Mutating an antibody against glucose-1-phosphate thymidylyltransferase

The target is glucose-1-phosphate thymidylyltransferase from Nitrososphaerota, possibly just one domain of it: MKTGSKIEGPVIIGDNCLIDSETYVGPNTSIGENSKLSKCNVANSIIMSNCVIDCHLNIRDSIISFNSQINSKKSDSESKLFLLGEGTKISL

The starting antibody Fv, with its heavy and light chains each numbered sequentially: VH: EVQLVESGGGLVQPGGSLRLSCAASGFTLSDYYMHWVRQAPGKGLEWVAGIDPEDGDTYYADSVKGRFTISADTSKNTAYLQMNSLRAEDTAVYYCARGDDNSLLTFAYWGQGTLVTVSS VL: DIQMTQSPSSLSASVGDRVTITCRASQDIVPKLAWYQQKPGKAPKLLISWADELQSGVPSRFSGSGSGTDFTLTISSLQPEDFATYYCQQYFSYPLTFGQGTKVEIK

Structure prediction before any mutation:
């Protein structure tokens, strides 16, 4: 895990994950192996393997399936609920 | 040693324009978010704008959207704030600031400030 | 936009006093909260990030606590150099916003 992030358990993080700067991972969250999270707030969510989340968003109560990507140049404090199937790409 | 030096402040009439510069030394500009924060005389702090110089994403306070433009020139290690359509309420000391390694959207390093006065 | 409300707006205290300043966010900002000290004529100084993580070089009499919406800055034994204005700042989302400030004055 990189400097400049915070994790508040209970959390499960798989092998080879990158929790990048400014990322908060909150309770009841699991992150599958080889996933990268940057700039985001995530809690009460399941993020499966090989996901990339690079956005200034507040992600809660979400299921993000394998090989999904979320990219956003926007910043929004409102909670976002994502229920994404495998391989979903979202550019916001 | 991290240093930030603002310049470009001055007296300007309402509706006028100014360009502020923030010369950075002691670090590579593209590695950090850069911000402008202002403080009106006798008042509190107000974040104005921020930029991620690596990808060029920019962010603005509602009070300045459409009038101010933040930019960065990584070859000169300098950030800028272009201020157009200036109003009396824009009168303030303008600081540039850089984040901390542990919290990039905080303001760990500040310049000395440059005064902008908007008066008819 | 996330509004940050500090309390009190000002206070008077004596050297050695325990001082507590509160900051309330208009929504959950997790622990993405910073505290700053500013003396007249000077740029602010970052004291605390992540609500409770003391910056290098900041005296241990300063401490922070809180998560969610309610945050506290505590000075355990006020020193003469601590008379200043204190600001909280959220960095949960843009636009980044500050509290209105708390002026700590000598009694």

All structures and outcomes here are computed by a model, so they are plausible predictions that no measurement has confirmed.

1. Heavy Tyr33Trp, in CDR-H1, leaves computed binding about the same. Tyrosine hydrogen-bonds to target His56, whereas tryptophan rests against it, so the broader ring may make up for the missing hydroxyl. The starting sequence remains the working design.

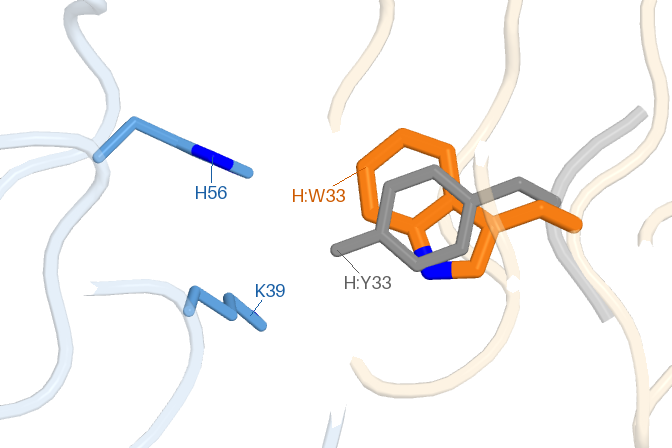
Heavy Tyr33Trp beside target Lys39 and His56, with the old side chain gray, the new one orange and target residues blue. These views use one predicted model apiece and draw its polar contacts as dashes; the discussion ignores those that don't recur across predictions.

2. With light Tyr91His, in CDR-L3, computed binding goes up sharply. Tyrosine only grazes target Glu22, but the smaller histidine hydrogen-bonds to it. Light Lys32 adds a salt bridge to the same glutamate, and heavy Leu105 meets target His56. Better pairing of the Glu22 carboxylate probably outweighs the loss of heavy Asp55's salt bridge to target Lys39. The mutation enters the working design.

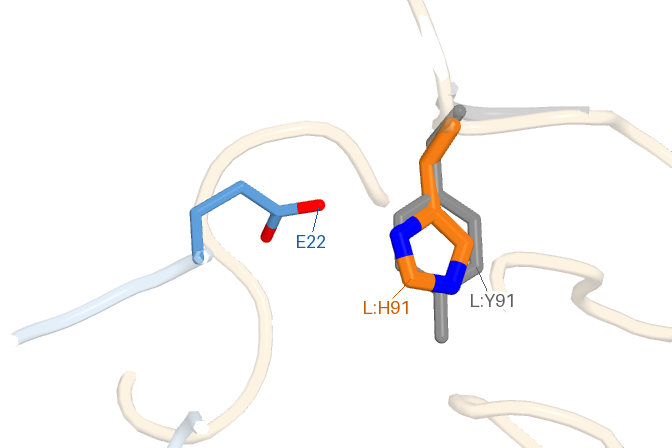
Light Tyr91His beside target Glu22.

3. Light Lys32Asn, in CDR-L1, sends computed binding far down. Asparagine preserves the hydrogen bond to target Asn41 but gives up lysine's salt bridge to target Glu22 and its bond to that residue's backbone. The antibody shifts, and heavy Tyr33 parts from target His56. Length and positive charge both seem useful here, and lysine stays.

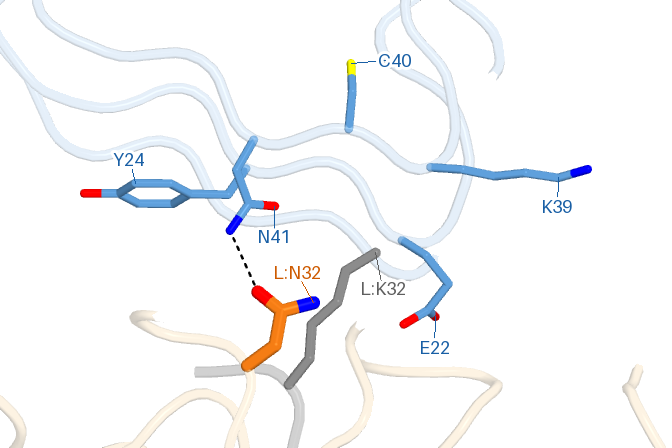
Light Lys32Asn among target Glu22, Tyr24 and Asn41.

4. This round combines heavy Tyr32Gly/light Gln55Glu, and computed binding goes up. Neither residue at heavy 32, in CDR-H1, touches the target steadily. In CDR-L2, glutamate forms a salt bridge with target Lys2 where glutamine had no lasting contact, and heavy Ser103 gains a hydrogen bond to target Glu22. The new charge pair is a plausible contributor, but neither mutation is tested alone. Both are carried forward.

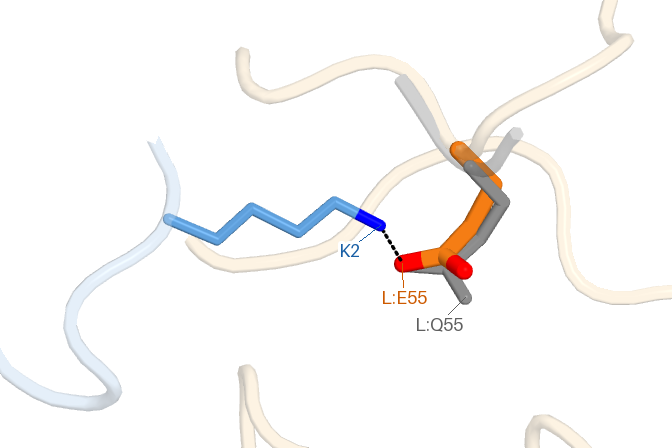
Light Gln55Glu beside target Lys2.

5. Computed binding holds about level with heavy Leu104Ile, in CDR-H3. Isoleucine loses leucine's contact with target Ser21 but still lies against target Glu22 and bonds to it through the backbone. That bond needs no particular side chain, which may explain the tolerance. Leucine is retained.

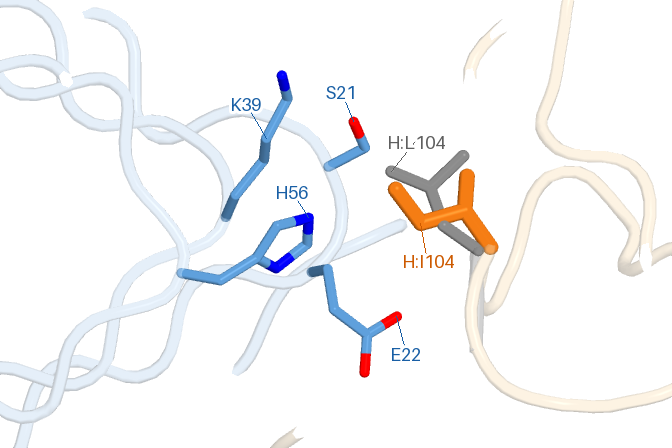
Heavy Leu104Ile with target Ser21, Glu22, Lys39 and His56.

6. Heavy Asp57Lys reverses a charge in CDR-H2, and computed binding goes down. Aspartate sits against target Lys73. Lysine instead touches target Ser72 and Ser77 and hydrogen-bonds to the backbone of Lys73, Asp76 and Ser77, while light Ile2 and Phe92 lose hold of target Ser77. Those losses, or a positive charge near target Lys73, may cost more than the new bonds return. Aspartate stays.

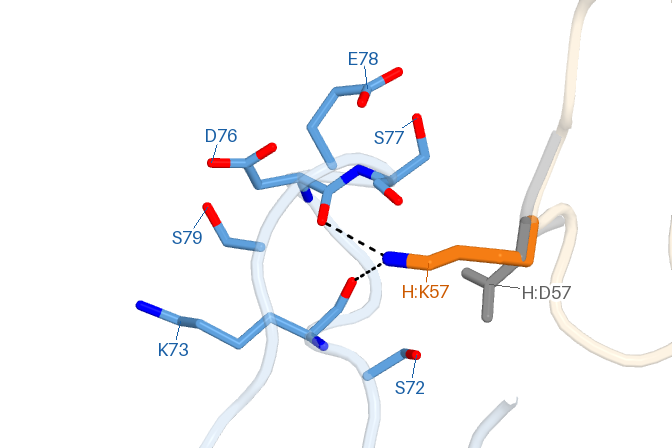
Heavy Asp57Lys near target Ser72, Lys73, Asp76 and Ser77, with the old binder laid onto the new pose.

7. Heavy Tyr33Trp/light Pro31Leu makes little difference to computed binding. Tryptophan leans on target Lys39 and His56 without tyrosine's hydrogen bond. In CDR-L1, leucine covers target Lys6, Glu8 and Tyr24, as proline does. Target Lys6 loses its salt bridge to light Asp52 and its hydrogen bond to the light Trp50 backbone, though new contacts from heavy Tyr59 may compensate. Neither mutation is kept.

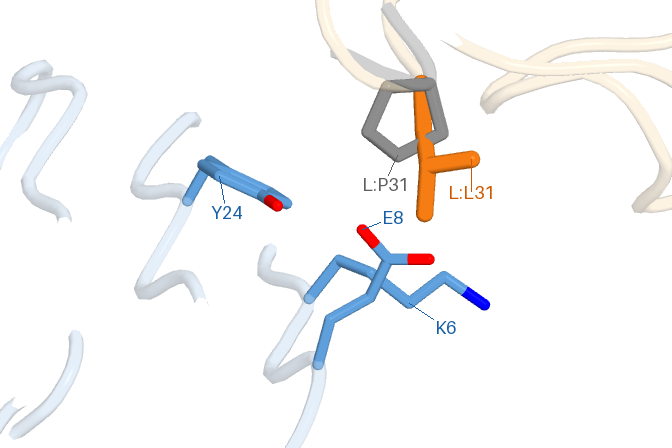
Light Pro31Leu with target Lys6, Glu8 and Tyr24.

8. After light Leu54Ile, in CDR-L2, computed binding is essentially unchanged. Both isomers merely brush target Lys2, so there is probably little to gain or lose by swapping them. The working design keeps leucine.

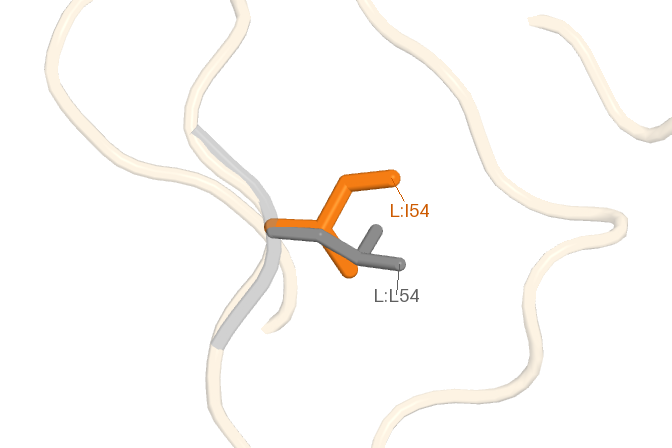
Light Leu54Ile, with no target residue close enough to draw.

9. Computed binding goes down with heavy Tyr59Leu, in CDR-H2. Tyrosine rests against target Ser75, whereas leucine only skims target Lys73. The shorter side chain apparently cannot span the gap to this loop, and tyrosine stays.

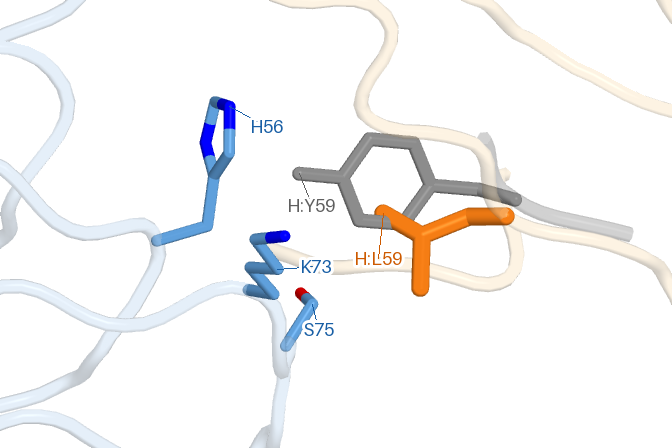
Heavy Tyr59Leu near target His56, Lys73 and Ser75.

10. Heavy Asp52Gly, also in CDR-H2, brings computed binding down. Aspartate's salt bridge to target Lys39 disappears, and glycine offers no steady contact in its place. CDR-H3 finds new hydrogen bonds to target Gly4 and Ser21, but contacts from heavy Asp57, Tyr59 and Ser103 lapse. The salt bridge may help position its neighbours, and aspartate is retained.

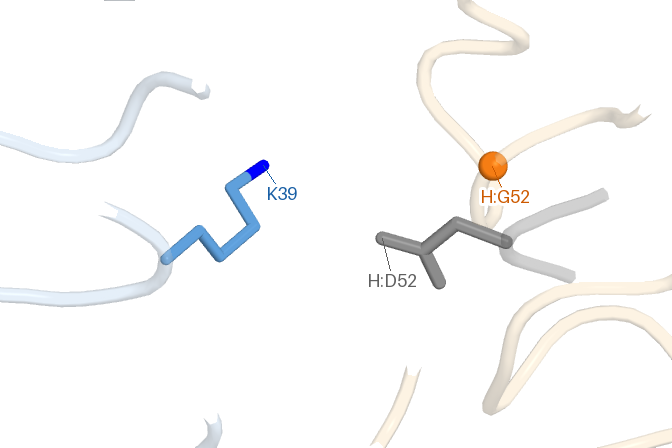
Heavy Asp52Gly beside target Lys39.

11. With heavy Ser103Gln, in CDR-H3, computed binding hardly moves. Serine's hydrogen bond to target Glu22 gives way to glutamine's contact with target Lys2, while heavy Asn102 gains a hydrogen bond to target Ser21. The trade appears even, and the working design keeps serine.

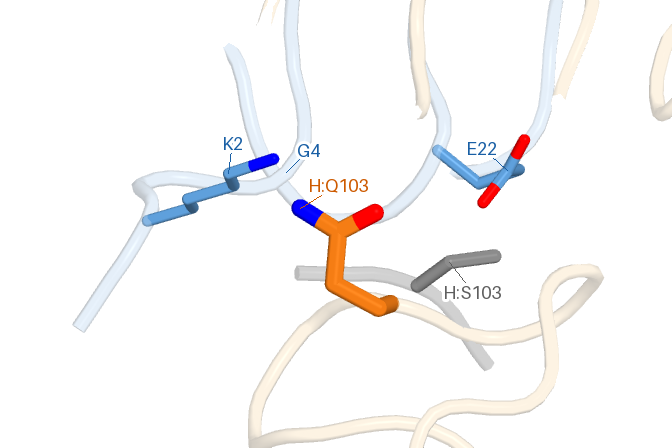
Heavy Ser103Gln with target Lys2, Gly4 and Glu22.

12. Light Phe92Thr, in CDR-L3, takes computed binding down. Phenylalanine lies across target Asn41, Asn58 and Ser77, and its backbone bonds to Asn41. Threonine hydrogen-bonds to Asn41 but leaves the rest uncovered, suggesting that a broad ring is valuable even against polar residues. Phenylalanine stays.

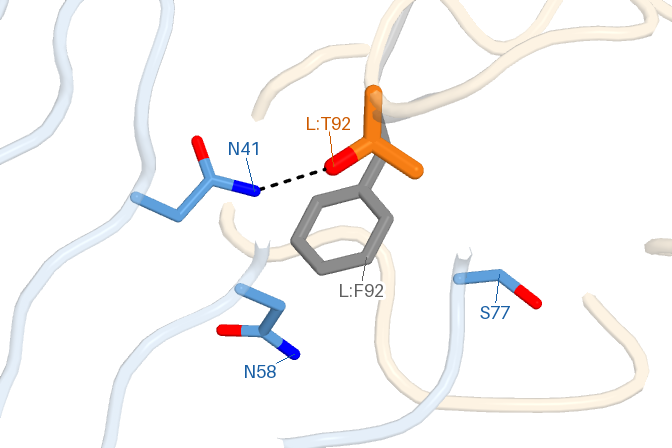
Light Phe92Thr among target Asn41, Asn58 and Ser77.

13. This round makes light Trp50Asn, in CDR-L2, and computed binding goes down. Tryptophan spreads over target Ser5, Lys6, Glu22 and Tyr24. Asparagine holds only Lys6, with the backbone hydrogen bond intact. Heavy-chain contacts also rearrange, but the missing indole surface is the likeliest cause. The mutation is dropped.

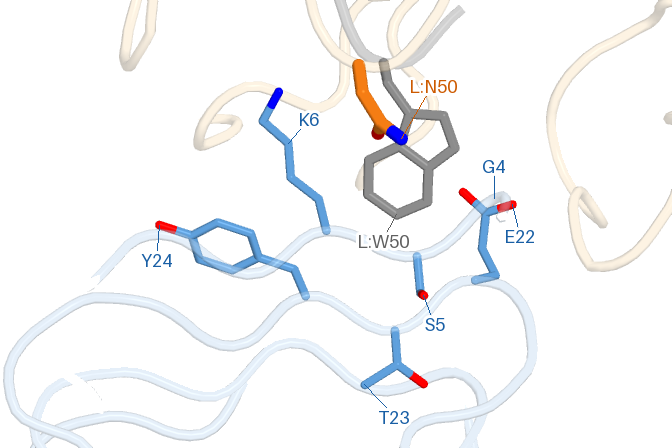
Light Trp50Asn with target Ser5, Lys6, Glu22 and Tyr24.

14. With light Pro31Arg, computed binding goes down steeply. Arginine gains a salt bridge to target Glu8 but loses proline's contact with target Tyr24, and target Lys6 loses its bonds to light Trp50 and Asp52. Those same bonds vanish in round 7 without a net penalty, so the lost Tyr24 contact or a positive charge beside Lys6 is a more likely explanation. Proline stays.

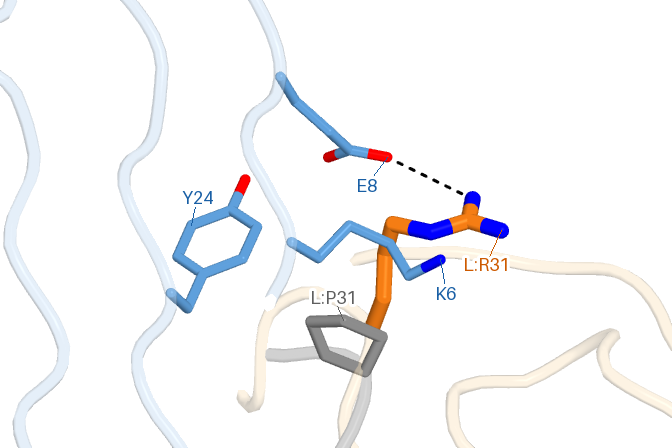
Light Pro31Arg with target Lys6, Glu8 and Tyr24.

15. With light Tyr94Met, in CDR-L3, computed binding goes up. Like tyrosine, methionine nestles against target His56 and Ser75 and makes a backbone hydrogen bond to Ser75, so its own contacts do not explain the gain. Its flexibility may make room for heavy Tyr59, which now also reaches target His56 and Lys74. Methionine joins the working design.

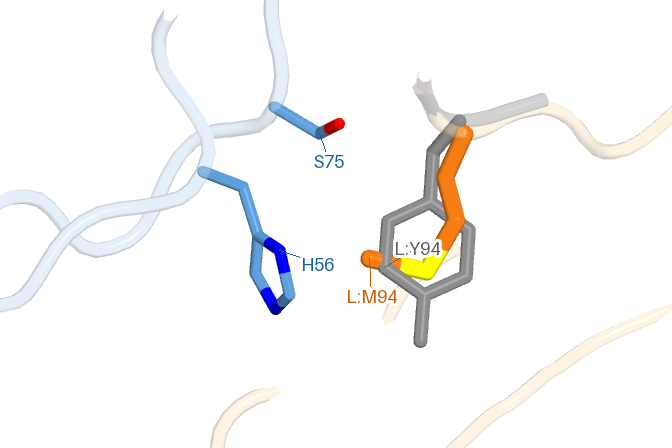
Light Tyr94Met beside target His56 and Ser75.

16. Light Val30Arg/Pro31Gly, in CDR-L1, drives computed binding far down. Arginine keeps valine's contact with target Tyr24 but brings a like charge close to target Arg60. Glycine loses proline's contacts with target Lys6, Glu8 and Tyr24. Repulsion, lost packing and a looser loop could each contribute, and this round cannot separate them. Neither mutation is kept.

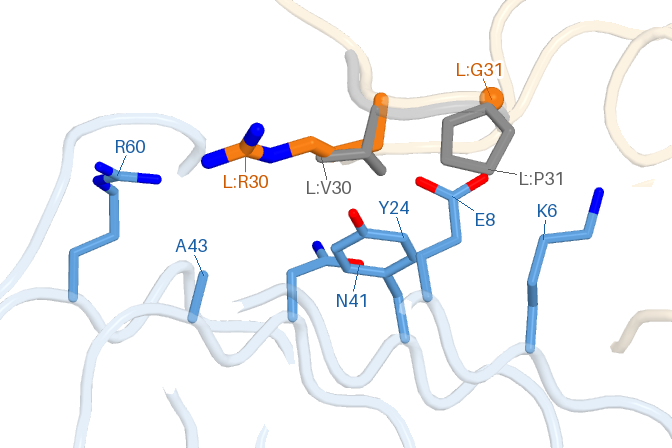
Light Val30Arg/Pro31Gly near target Lys6, Glu8, Tyr24 and Arg60.

17. Heavy Tyr33Ser sends computed binding sharply down. Tyrosine fits against target Lys39 and His56 and hydrogen-bonds to the histidine, while serine makes no lasting contact. Since tryptophan is tolerated without that bond, aromatic bulk probably matters more than a hydroxyl. Tyrosine stays.

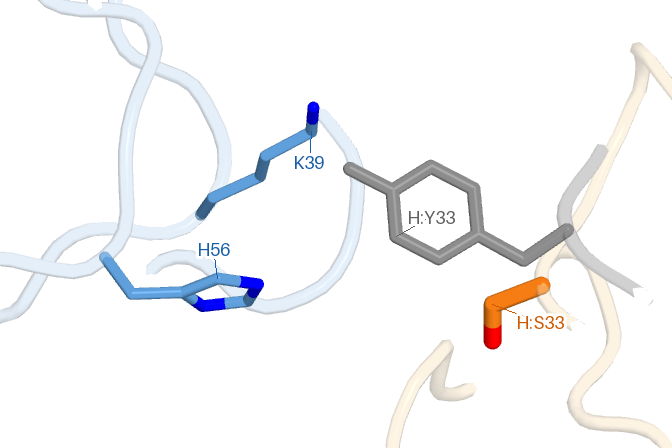
Heavy Tyr33Ser beside target Lys39 and His56.

The best design overall is the working design from round 15, whose computed binding is far above that of the start. It carries heavy Tyr32Gly and light Gln55Glu/Tyr91His/Tyr94Met.

Its sequence: VH: EVQLVESGGGLVQPGGSLRLSCAASGFTLSDGYMHWVRQAPGKGLEWVAGIDPEDGDTYYADSVKGRFTISADTSKNTAYLQMNSLRAEDTAVYYCARGDDNSLLTFAYWGQGTLVTVSS VL: DIQMTQSPSSLSASVGDRVTITCRASQDIVPKLAWYQQKPGKAPKLLISWADELESGVPSRFSGSGSGTDFTLTISSLQPEDFATYYCQQHFSMPLTFGQGTKVEIK

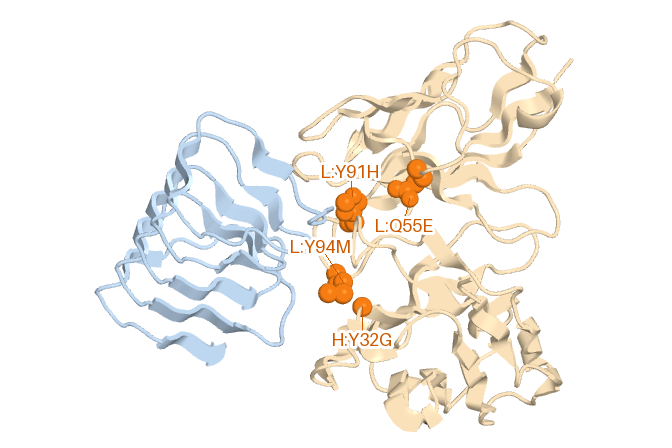
The whole final complex, with the target pale blue, the binder pale orange and side chains that differ from the start as orange spheres.

For this target, the predictions favor complementary partners for charged residues. Target Glu22 is best served by a compact hydrogen-bonding histidine at light 91 and a long, positive lysine at light 32. The target's lysines pair with acids: Lys39 with heavy Asp52, Lys73 with heavy Asp57, Lys6 with light Asp52 and Glu53, and Lys2 with light Glu55. Of those acids, only the heavy-chain ones are tested individually.

The predictions also favor broad aromatic side chains at heavy 33 and 59 and light 50 and 92, although methionine outdoes tyrosine at light 94. Light 31 appears to suit a nonpolar residue that reaches target Tyr24. The modest swaps tried at heavy 103, heavy 104 and light 54 matter little. To preserve computed binding, avoid shrinking those four aromatic anchors, removing the charges at light 32 or heavy 52, or adding positive charge at heavy 57, light 31 and possibly light 30, where the target has basic residues of its own nearby.